# Designing a minibinder against an acyl-CoA thioesterase

The target, an acyl-CoA thioesterase from an Acidobacteriota bacterium: MKGGGVEHFVTRRQVEFADTDSGGVVHFSRYLIFMETAEHQFLASRGIDVDTRIQGKRVSWPRVSARCSYSRPLVFGDQIQIEVTVVRCGRTSMTYAFVLRRGDEEVACGEMTSVCCVIEPDGRFTAIPIPEELSVRLDGGGSGS

The starting binder, 63 residues long: MSERRDLSAREREEGGRIIVEATLDTDDRRITVEVSIPADLDEYARRSLESEALEEAERLARS

Folding the sequences together gives this model.
Amino acid sequence: MKGGGVEHFVTRRQVEFADTDSGGVVHFSRYLIFMETAEHQFLASRGIDVDTRIQGKRVSWPRVSARCSYSRPLVFGDQIQIEVTVVRCGRTSMTYAFVLRRGDEEVACGEMTSVCCVIEPDGRFTAIPIPEELSVRLDGGGSGS
Amino acid sequence: MSERRDLSAREREEGGRIIVEATLDTDDRRITVEVSIPADLDEYARRSLESEALEEAERLARS
């Protein structure tokens, strides 16, 4: 039985020295990178990675929008959890929501939209409708029969 | 490649937050980045927000 519920994916990371400025505080741009990394980890958990191909061409997911609302600073050594939720599976795009937490404290939240593309031989990205074989991996753990 | 690139940012204050929206238009896509922080953060943090949004939009365009 498959519900229409929102699927959660949680990944964890530690703030590293390279994520921080000279004062040990995480630069705002790093929060967006944390979310991008979490999205890649979600895709990998669903069997979608850099070697994924459709009709012999590699699939890529260039992002077309990103949103981040910062609430609390992160510092070197902080342990954070990043919850990834699929909030929309469109015809050619996926939208993910992110919540970043340090323990019980939400430190940031955001949203990103990526477009399903194939990489042409000349390196250009061509948007395609999300193939069914990929959409079932991404949307709520698969489709029901 | 003769790709056009139009990059801009706008700032507003809403709901106790400073919000910066950067938009990068190229020949084949529009990229938007919106970042926000509490408006009561110190001035140093606020001043870097626009440059961060612009840099992120450019980074996404290269991915």
């Amino acid at each position: 039985m498959k519900g229409g519920g929102v699927e959660h994916f949680v990944t964890r990371r530690q703030v590293e020295f390279a994520d921080t400025d000279s004062g040990g505080v995480v630069h705002f741009s790093r929060y967006l990178i944390f979310m991008e990394t979490a999205e890649h980890q979600f895709l990998a958990s669903r069997g979608i990675d850099v070697d994924t191909r459709i009709q012999g061409k590699r699939v890529s997911w260039p992002r077309v929008s990103a949103r981040c609302s910062y609430s609390r600073p992160l510092v070197f050594g902080d342990q954070i959890q990043i919850e990834v939720t699929v909030v929309r599976c469109g015809r050619t795009s996926m939208t993910y929501a992110f919540v970043l937490r340090r323990g019980d404290e939400e430190v940031a939240c955001g949203e990103m939209t990526s477009v399903c593309c194939v990489i042409e031989p000349d390196g250009r990205f061509t948007a395609i409708p999300i193939p069914e074989e990929l959409s079932v991996r991404l949307d709520g753990g698969g489709s029901g029969s | 490649m003769s790709e056009r690139r139009d990059l801009s940012a706008r700032e507003r204050e809403e709901g106790g937050r400073i919000i910066v929206e950067a938009t990068l238009d190229t020949d084949d896509r529009r990229i938007t980045v919106e970042v926000s922080i509490p408006a009561d953060l110190d001035e140093y943090a606020r001043r870097s927000l626009e440059s961060e949004a612009l840099e992120e939009a450019e980074r996404l365009a290269r991915s």

The site combines a target strand, Val64 to Tyr70, with a helical surface carrying Phe28, Ser29, Leu32 and Glu36. The binder's third strand pairs with the target strand through backbone hydrogen bonds from Thr32, Glu34 and Ser36, while its helix lies against the helical surface.

All complexes here are modeled, and all outcomes are predicted rather than measured. Each step makes substitutions in the incumbent, the best binder so far, and is judged against it.

1. Adding p.Arg17Phe + p.Leu49Glu + p.Glu52Phe should make binding much weaker. No reliable pose emerges, so the cause is uncertain. The substitutions remove Arg17's hydrogen bond to the target Tyr70 backbone and Glu52's to target His27, and put a charge near the target's aromatic rings.

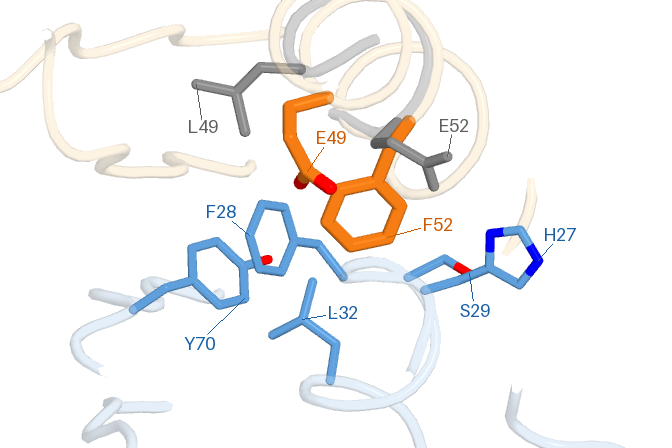
Binder p.Glu52Phe and p.Leu49Glu near target His27, Phe28 and Tyr70, with old side chains gray, new ones orange and target residues blue. Dashes in these pictures mark polar contacts in a single prediction; a bond that most other predictions lack is treated as absent in the text.

2. Were the binder to take on p.Ile31Trp + p.Ser36Met + p.Leu60Lys, the predicted result would be a large loss of binding. Again the model cannot place it with confidence. Lys60 could be repelled by target Arg63, which Leu60 rests against, but any of the three may be responsible.

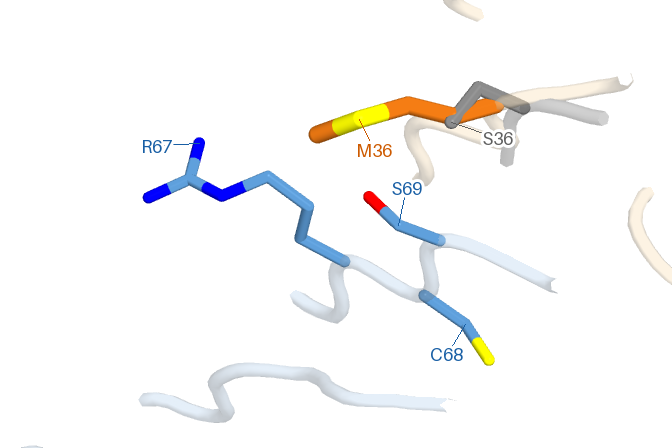
Binder p.Ser36Met, overlaid on the earlier pose, beside target Arg67, Cys68 and Ser69.

3. For p.Glu52Thr + p.Leu60Ile, the computed result is a large gain over the incumbent. Glu52's hydrogen bond to target His27 gives way to Thr52 packing against target Phe28 and Ser29, where a compact side chain may fit better. Ile60 keeps the contact with target Arg63, whose backbone now accepts a hydrogen bond from binder Arg29. Both substitutions carry forward.

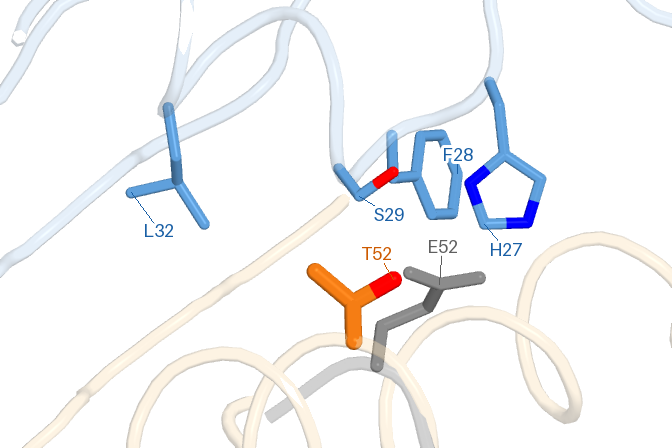
Binder p.Glu52Thr among target His27, Phe28, Ser29 and Leu32.

4. Looking at p.Ile31Phe + p.Glu56Lys, the predicted verdict is strongly unfavorable. Lys56 turns a like-charge pairing with target Glu36 into a salt bridge, while Phe31, like Ile31, only grazes the target. Binder Arg29 loses its hydrogen bond, and Pro38 and Leu41 leave target Tyr70, which may outweigh the better charge match.

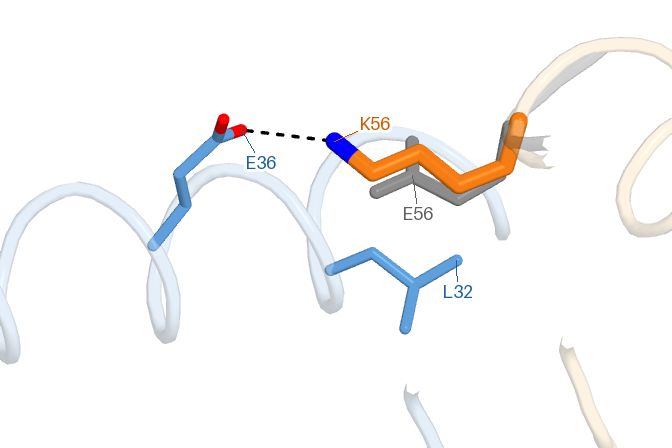
Binder p.Glu56Lys beside target Leu32 and Glu36.

5. Adding p.Val33Leu + p.Ile60Val should weaken binding greatly. Leu33 rests more fully on target Ala66, and Val60 still meets target Arg63. Binder Arg29's hydrogen bond disappears, but the contacts otherwise explain little.

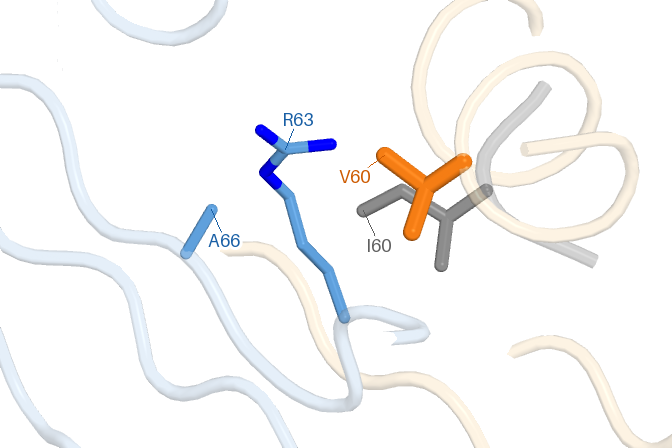
Binder p.Ile60Val near target Arg63 and Ala66.

6. With p.Ile31Leu + p.Glu56Gly, the expected result is a loss of binding. Leu31 gains contact with target Val64, but Gly56 gives up most of the packing on target Leu32, and binder Arg29's hydrogen bond goes again. Glycine may also destabilize the helix.

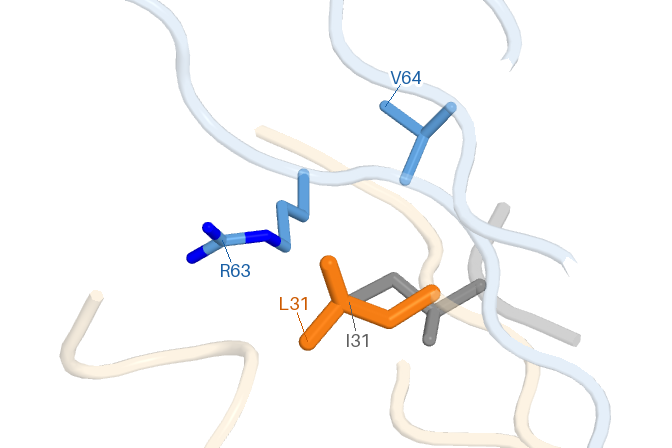
Binder p.Ile31Leu beside target Arg63 and Val64.

7. The p.Glu34Asp + p.Ser36Met variant is predicted to fall far behind the incumbent. Strand pairing survives, and Asp34 adds a salt bridge to target Arg67, while Met36 trades a hydrogen bond to target Ser69 for packing. Aspartate's poor fit to β-strands may matter more than its new ion pair.

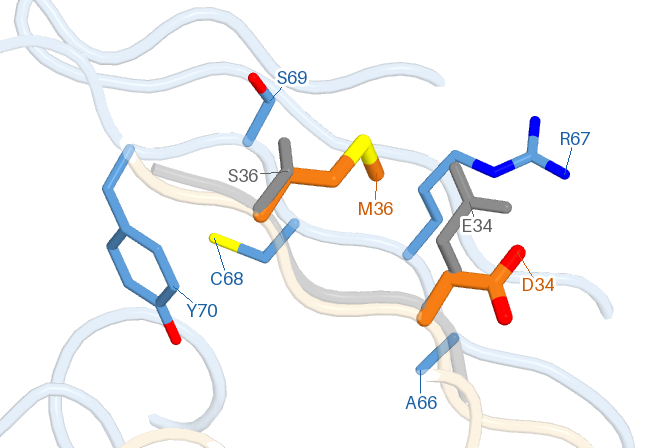
Binder p.Ser36Met and p.Glu34Asp along the target strand from Ala66 to Tyr70.

8. For p.Arg17Glu + p.Glu34Asp + p.Leu49Val, the modeled verdict is strongly unfavorable. The salt bridge to target Arg67 reappears, but Glu17 cannot donate arginine's hydrogen bond to the target Tyr70 backbone. The shorter Val49 also loses hold of target Phe28.

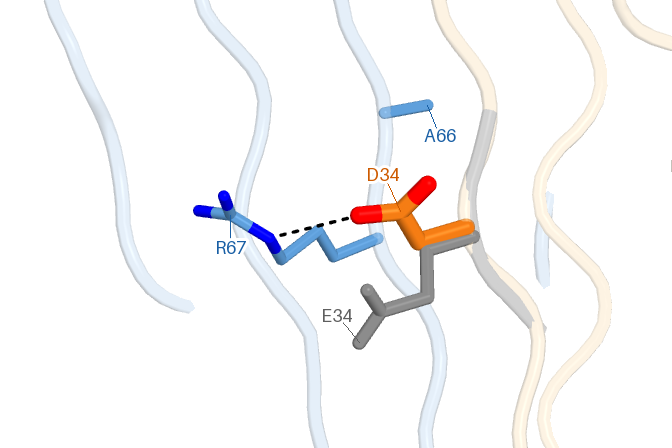
Binder p.Glu34Asp beside target Ala66 and Arg67.

9. Adding p.Glu11Met + p.Val35Leu + p.Ser48Lys should make binding tighter. Val35 only brushes the target, whereas Leu35 reaches its Leu32, Cys68 and Tyr70. Lys48 gains contact with target Phe28, and binder Leu49 with target Tyr70; position 11 stays clear of the interface. Fuller hydrophobic packing is the likely benefit, and all three substitutions are kept.

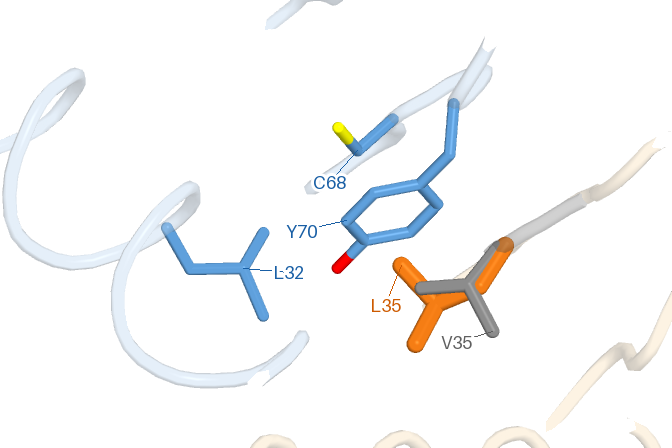
Binder p.Val35Leu among target Leu32, Cys68 and Tyr70.

10. Were the binder to take on p.Leu49Asn + p.Arg59Asn, predicted binding would drop sharply. The polar Asn49 keeps target Phe28 but lets go of Tyr70, and Asn59 loses arginine's salt bridge to target Glu36. Either could be costly.

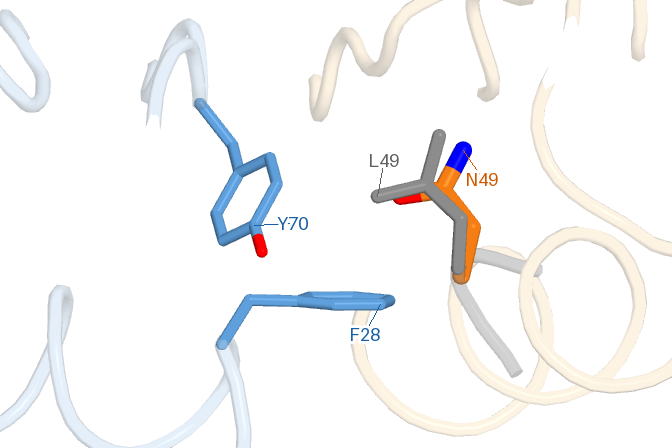
Binder p.Leu49Asn near target Phe28 and Tyr70.

11. For p.Ser36Trp + p.Ile37Phe, the computed result is rough parity with the incumbent. Trp36 lies against target Ser69, which now hydrogen-bonds to binder Arg17 instead, and Phe37 keeps isoleucine's contacts with target Phe28 and Tyr70. Binder Pro38 and Leu41 gain packing while Leu35 and Lys48 lose some, so the effects may cancel. The incumbent stays.

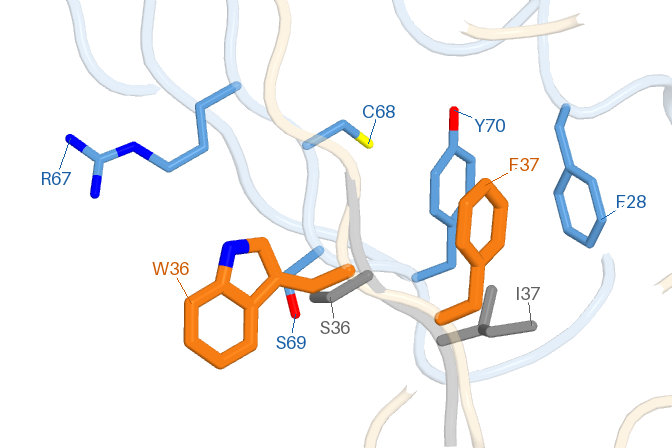
Binder p.Ser36Trp and p.Ile37Phe near target Phe28, Ser69 and Tyr70.

12. Looking at p.Ile31Val + p.Glu50Phe, the predicted verdict is favorable. Val31 settles against target Val64, which Ile31 only skims, and binder Glu56 gains contact with target Ser29. Position 50 makes no lasting target contact before or after, though it might act through the binder's fold. Both substitutions join the incumbent.

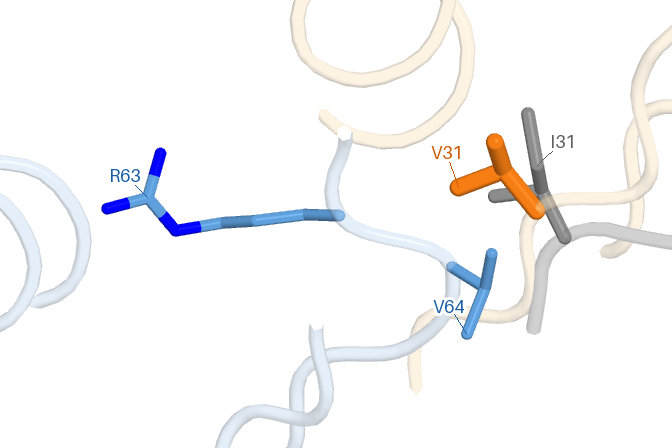
Binder p.Ile31Val beside target Arg63 and Val64.

13. Adding p.Arg29Gln + p.Arg59Lys should make binding far weaker. Gln29 loses arginine's faint contact with target Pro62 and Arg63, and binder Glu56 slips off target Ser29. Lys59 preserves the salt bridge to target Glu36, so the contacts leave the size of the loss unexplained.

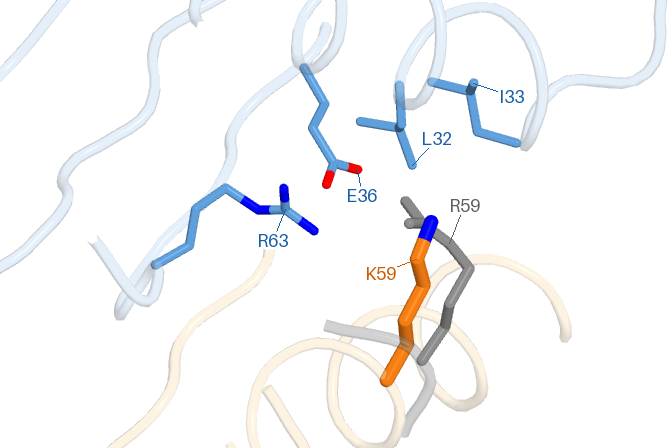
Binder p.Arg59Lys near target Leu32, Ile33, Glu36 and Arg63.

14. With p.Val31Tyr + p.Lys48Val + p.Leu49Ser, the expected result is a large loss of binding. Tyr31 still meets target Val64, and Val48 still meets target Phe28. However, Ser49 no longer reaches target Tyr70, and binder Leu35 leaves target Cys68, suggesting a looser hydrophobic cluster.

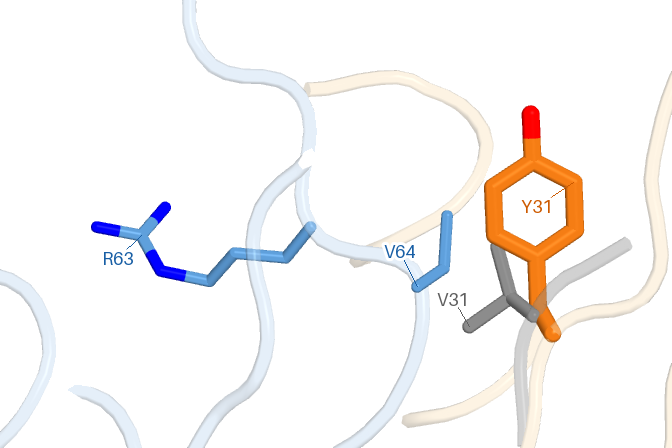
Binder p.Val31Tyr beside target Arg63 and Val64.

15. The p.Glu34Leu + p.Leu35Arg variant is predicted to rank far below the incumbent. The binder adopts another pose, in which neither position holds the target. Plausibly, arginine's charge cannot be buried where leucine sits among target Leu32, Cys68 and Tyr70.

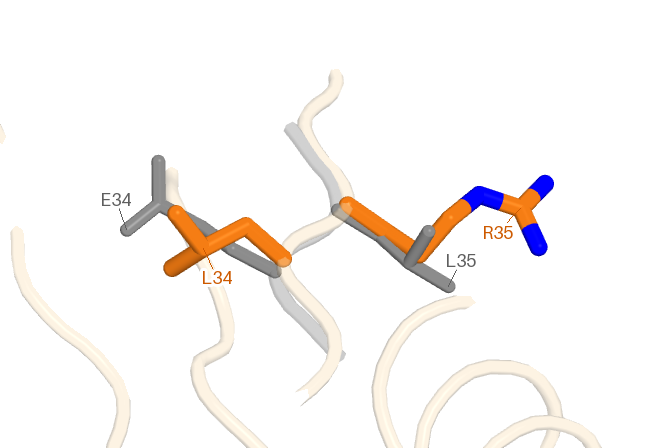
Binder p.Glu34Leu and p.Leu35Arg, with the old binder overlaid on the new pose and no target residue near enough to draw.

16. For p.Val33Tyr + p.Glu34Met, the modeled verdict is strongly unfavorable. Tyr33 spreads over target Leu32, Ala66 and Cys68, but binder Leu35 loses target Leu32, perhaps through crowding. Met34 keeps the strand pairing yet offers target Arg67 no opposite charge, and binder Ser36 loses its hydrogen bond to target Ser69.

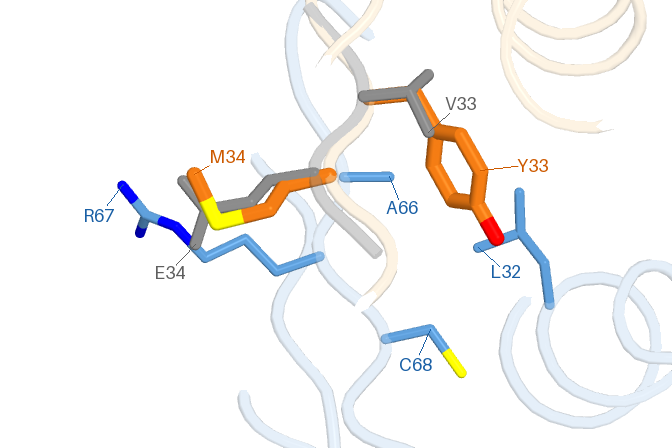
Binder p.Glu34Met and p.Val33Tyr near target Leu32, Ala66, Arg67 and Cys68.

17. Adding p.Arg29Val + p.Glu34Lys + p.Thr52His should weaken binding greatly. No dependable pose is found. Lys34 would face the equally positive target Arg67, and His52 may be too bulky for threonine's place beside target Phe28 and Ser29.

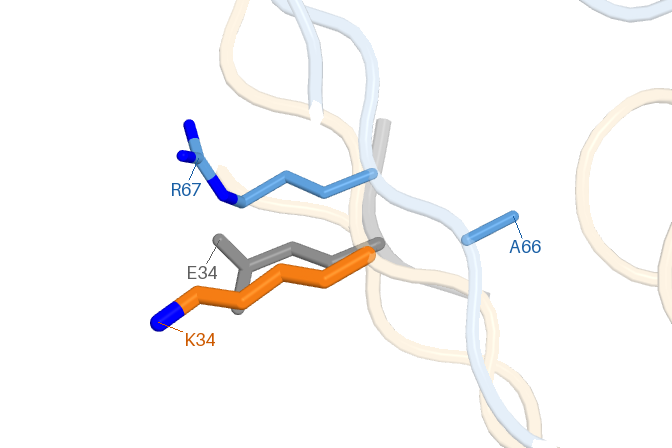
Binder p.Glu34Lys, overlaid on the earlier pose, beside target Ala66 and Arg67.

18. Were the binder to take on p.Glu34Gln + p.Ser36Val + p.Glu56Leu, predicted binding would fall steeply. The backbone pairing holds, and Leu56 keeps its packing while removing the like charge near target Glu36. But Gln34 is neutral beside target Arg67, Val36 cannot hydrogen-bond to target Ser69, and binder Leu35 loses target Leu32 and Cys68. Any of these may contribute.

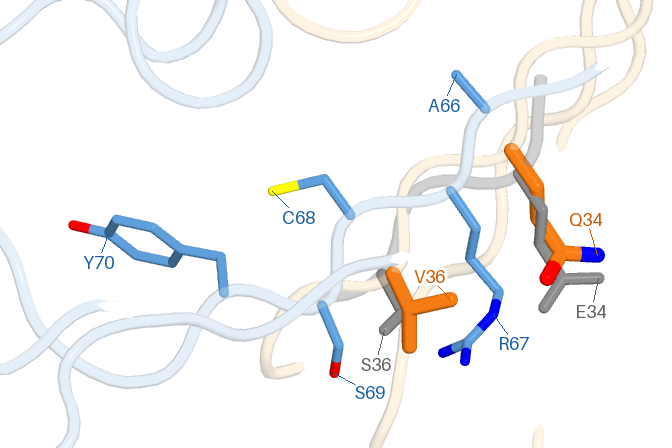
Binder p.Glu34Gln and p.Ser36Val along the target strand from Ala66 to Tyr70.

The best design comes from step 12 and is predicted to bind far better than the start, with a confidently modeled interface. It carries p.Glu11Met + p.Ile31Val + p.Val35Leu + p.Ser48Lys + p.Glu50Phe + p.Glu52Thr + p.Leu60Ile.

Its sequence: MSERRDLSARMREEGGRIIVEATLDTDDRRVTVELSIPADLDEYARRKLFSTALEEAERIARS

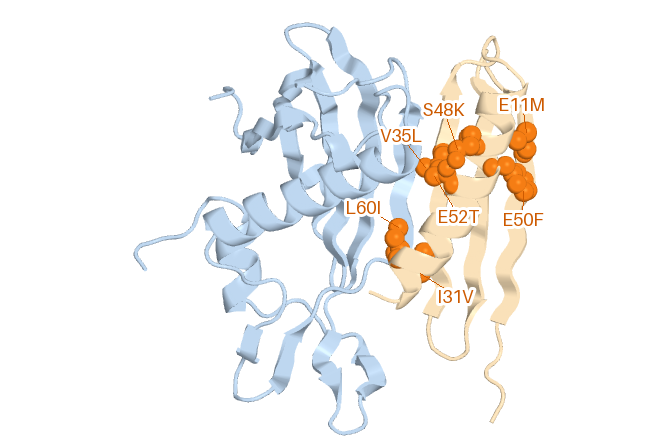
The final complex, with the target pale blue, the binder pale orange and side chains that differ from the start as orange spheres.

What does this target want? Substitutions always come in groups here, so single-position preferences are inferences. The predictions favor a binder strand paired with the target's through positions 32, 34 and 36, with glutamate at 34 facing target Arg67. Every variant replacing that glutamate fares much worse, even with aspartate. Serine suits position 36, although tryptophan is tolerated alongside Phe37.

They also favor hydrophobic cover for target Phe28, Leu32 and Tyr70, supplied by binder Leu35, Ile37 and Leu49, with Lys48 and a compact Thr52 alongside. Binder Val31 and Ile60 pack against target Val64 and Arg63, while Arg17 and Arg59 provide polar links to the target's Tyr70 backbone and Glu36.

The predictions argue against charge at binder position 35, smaller or polar residues at 49, larger ones at 33, and rings at 31 or 52. Even Glu56 seems best left alone despite its like-charged neighbor on the target: no variant that relieves this pairing or adds a salt bridge is predicted to bind better.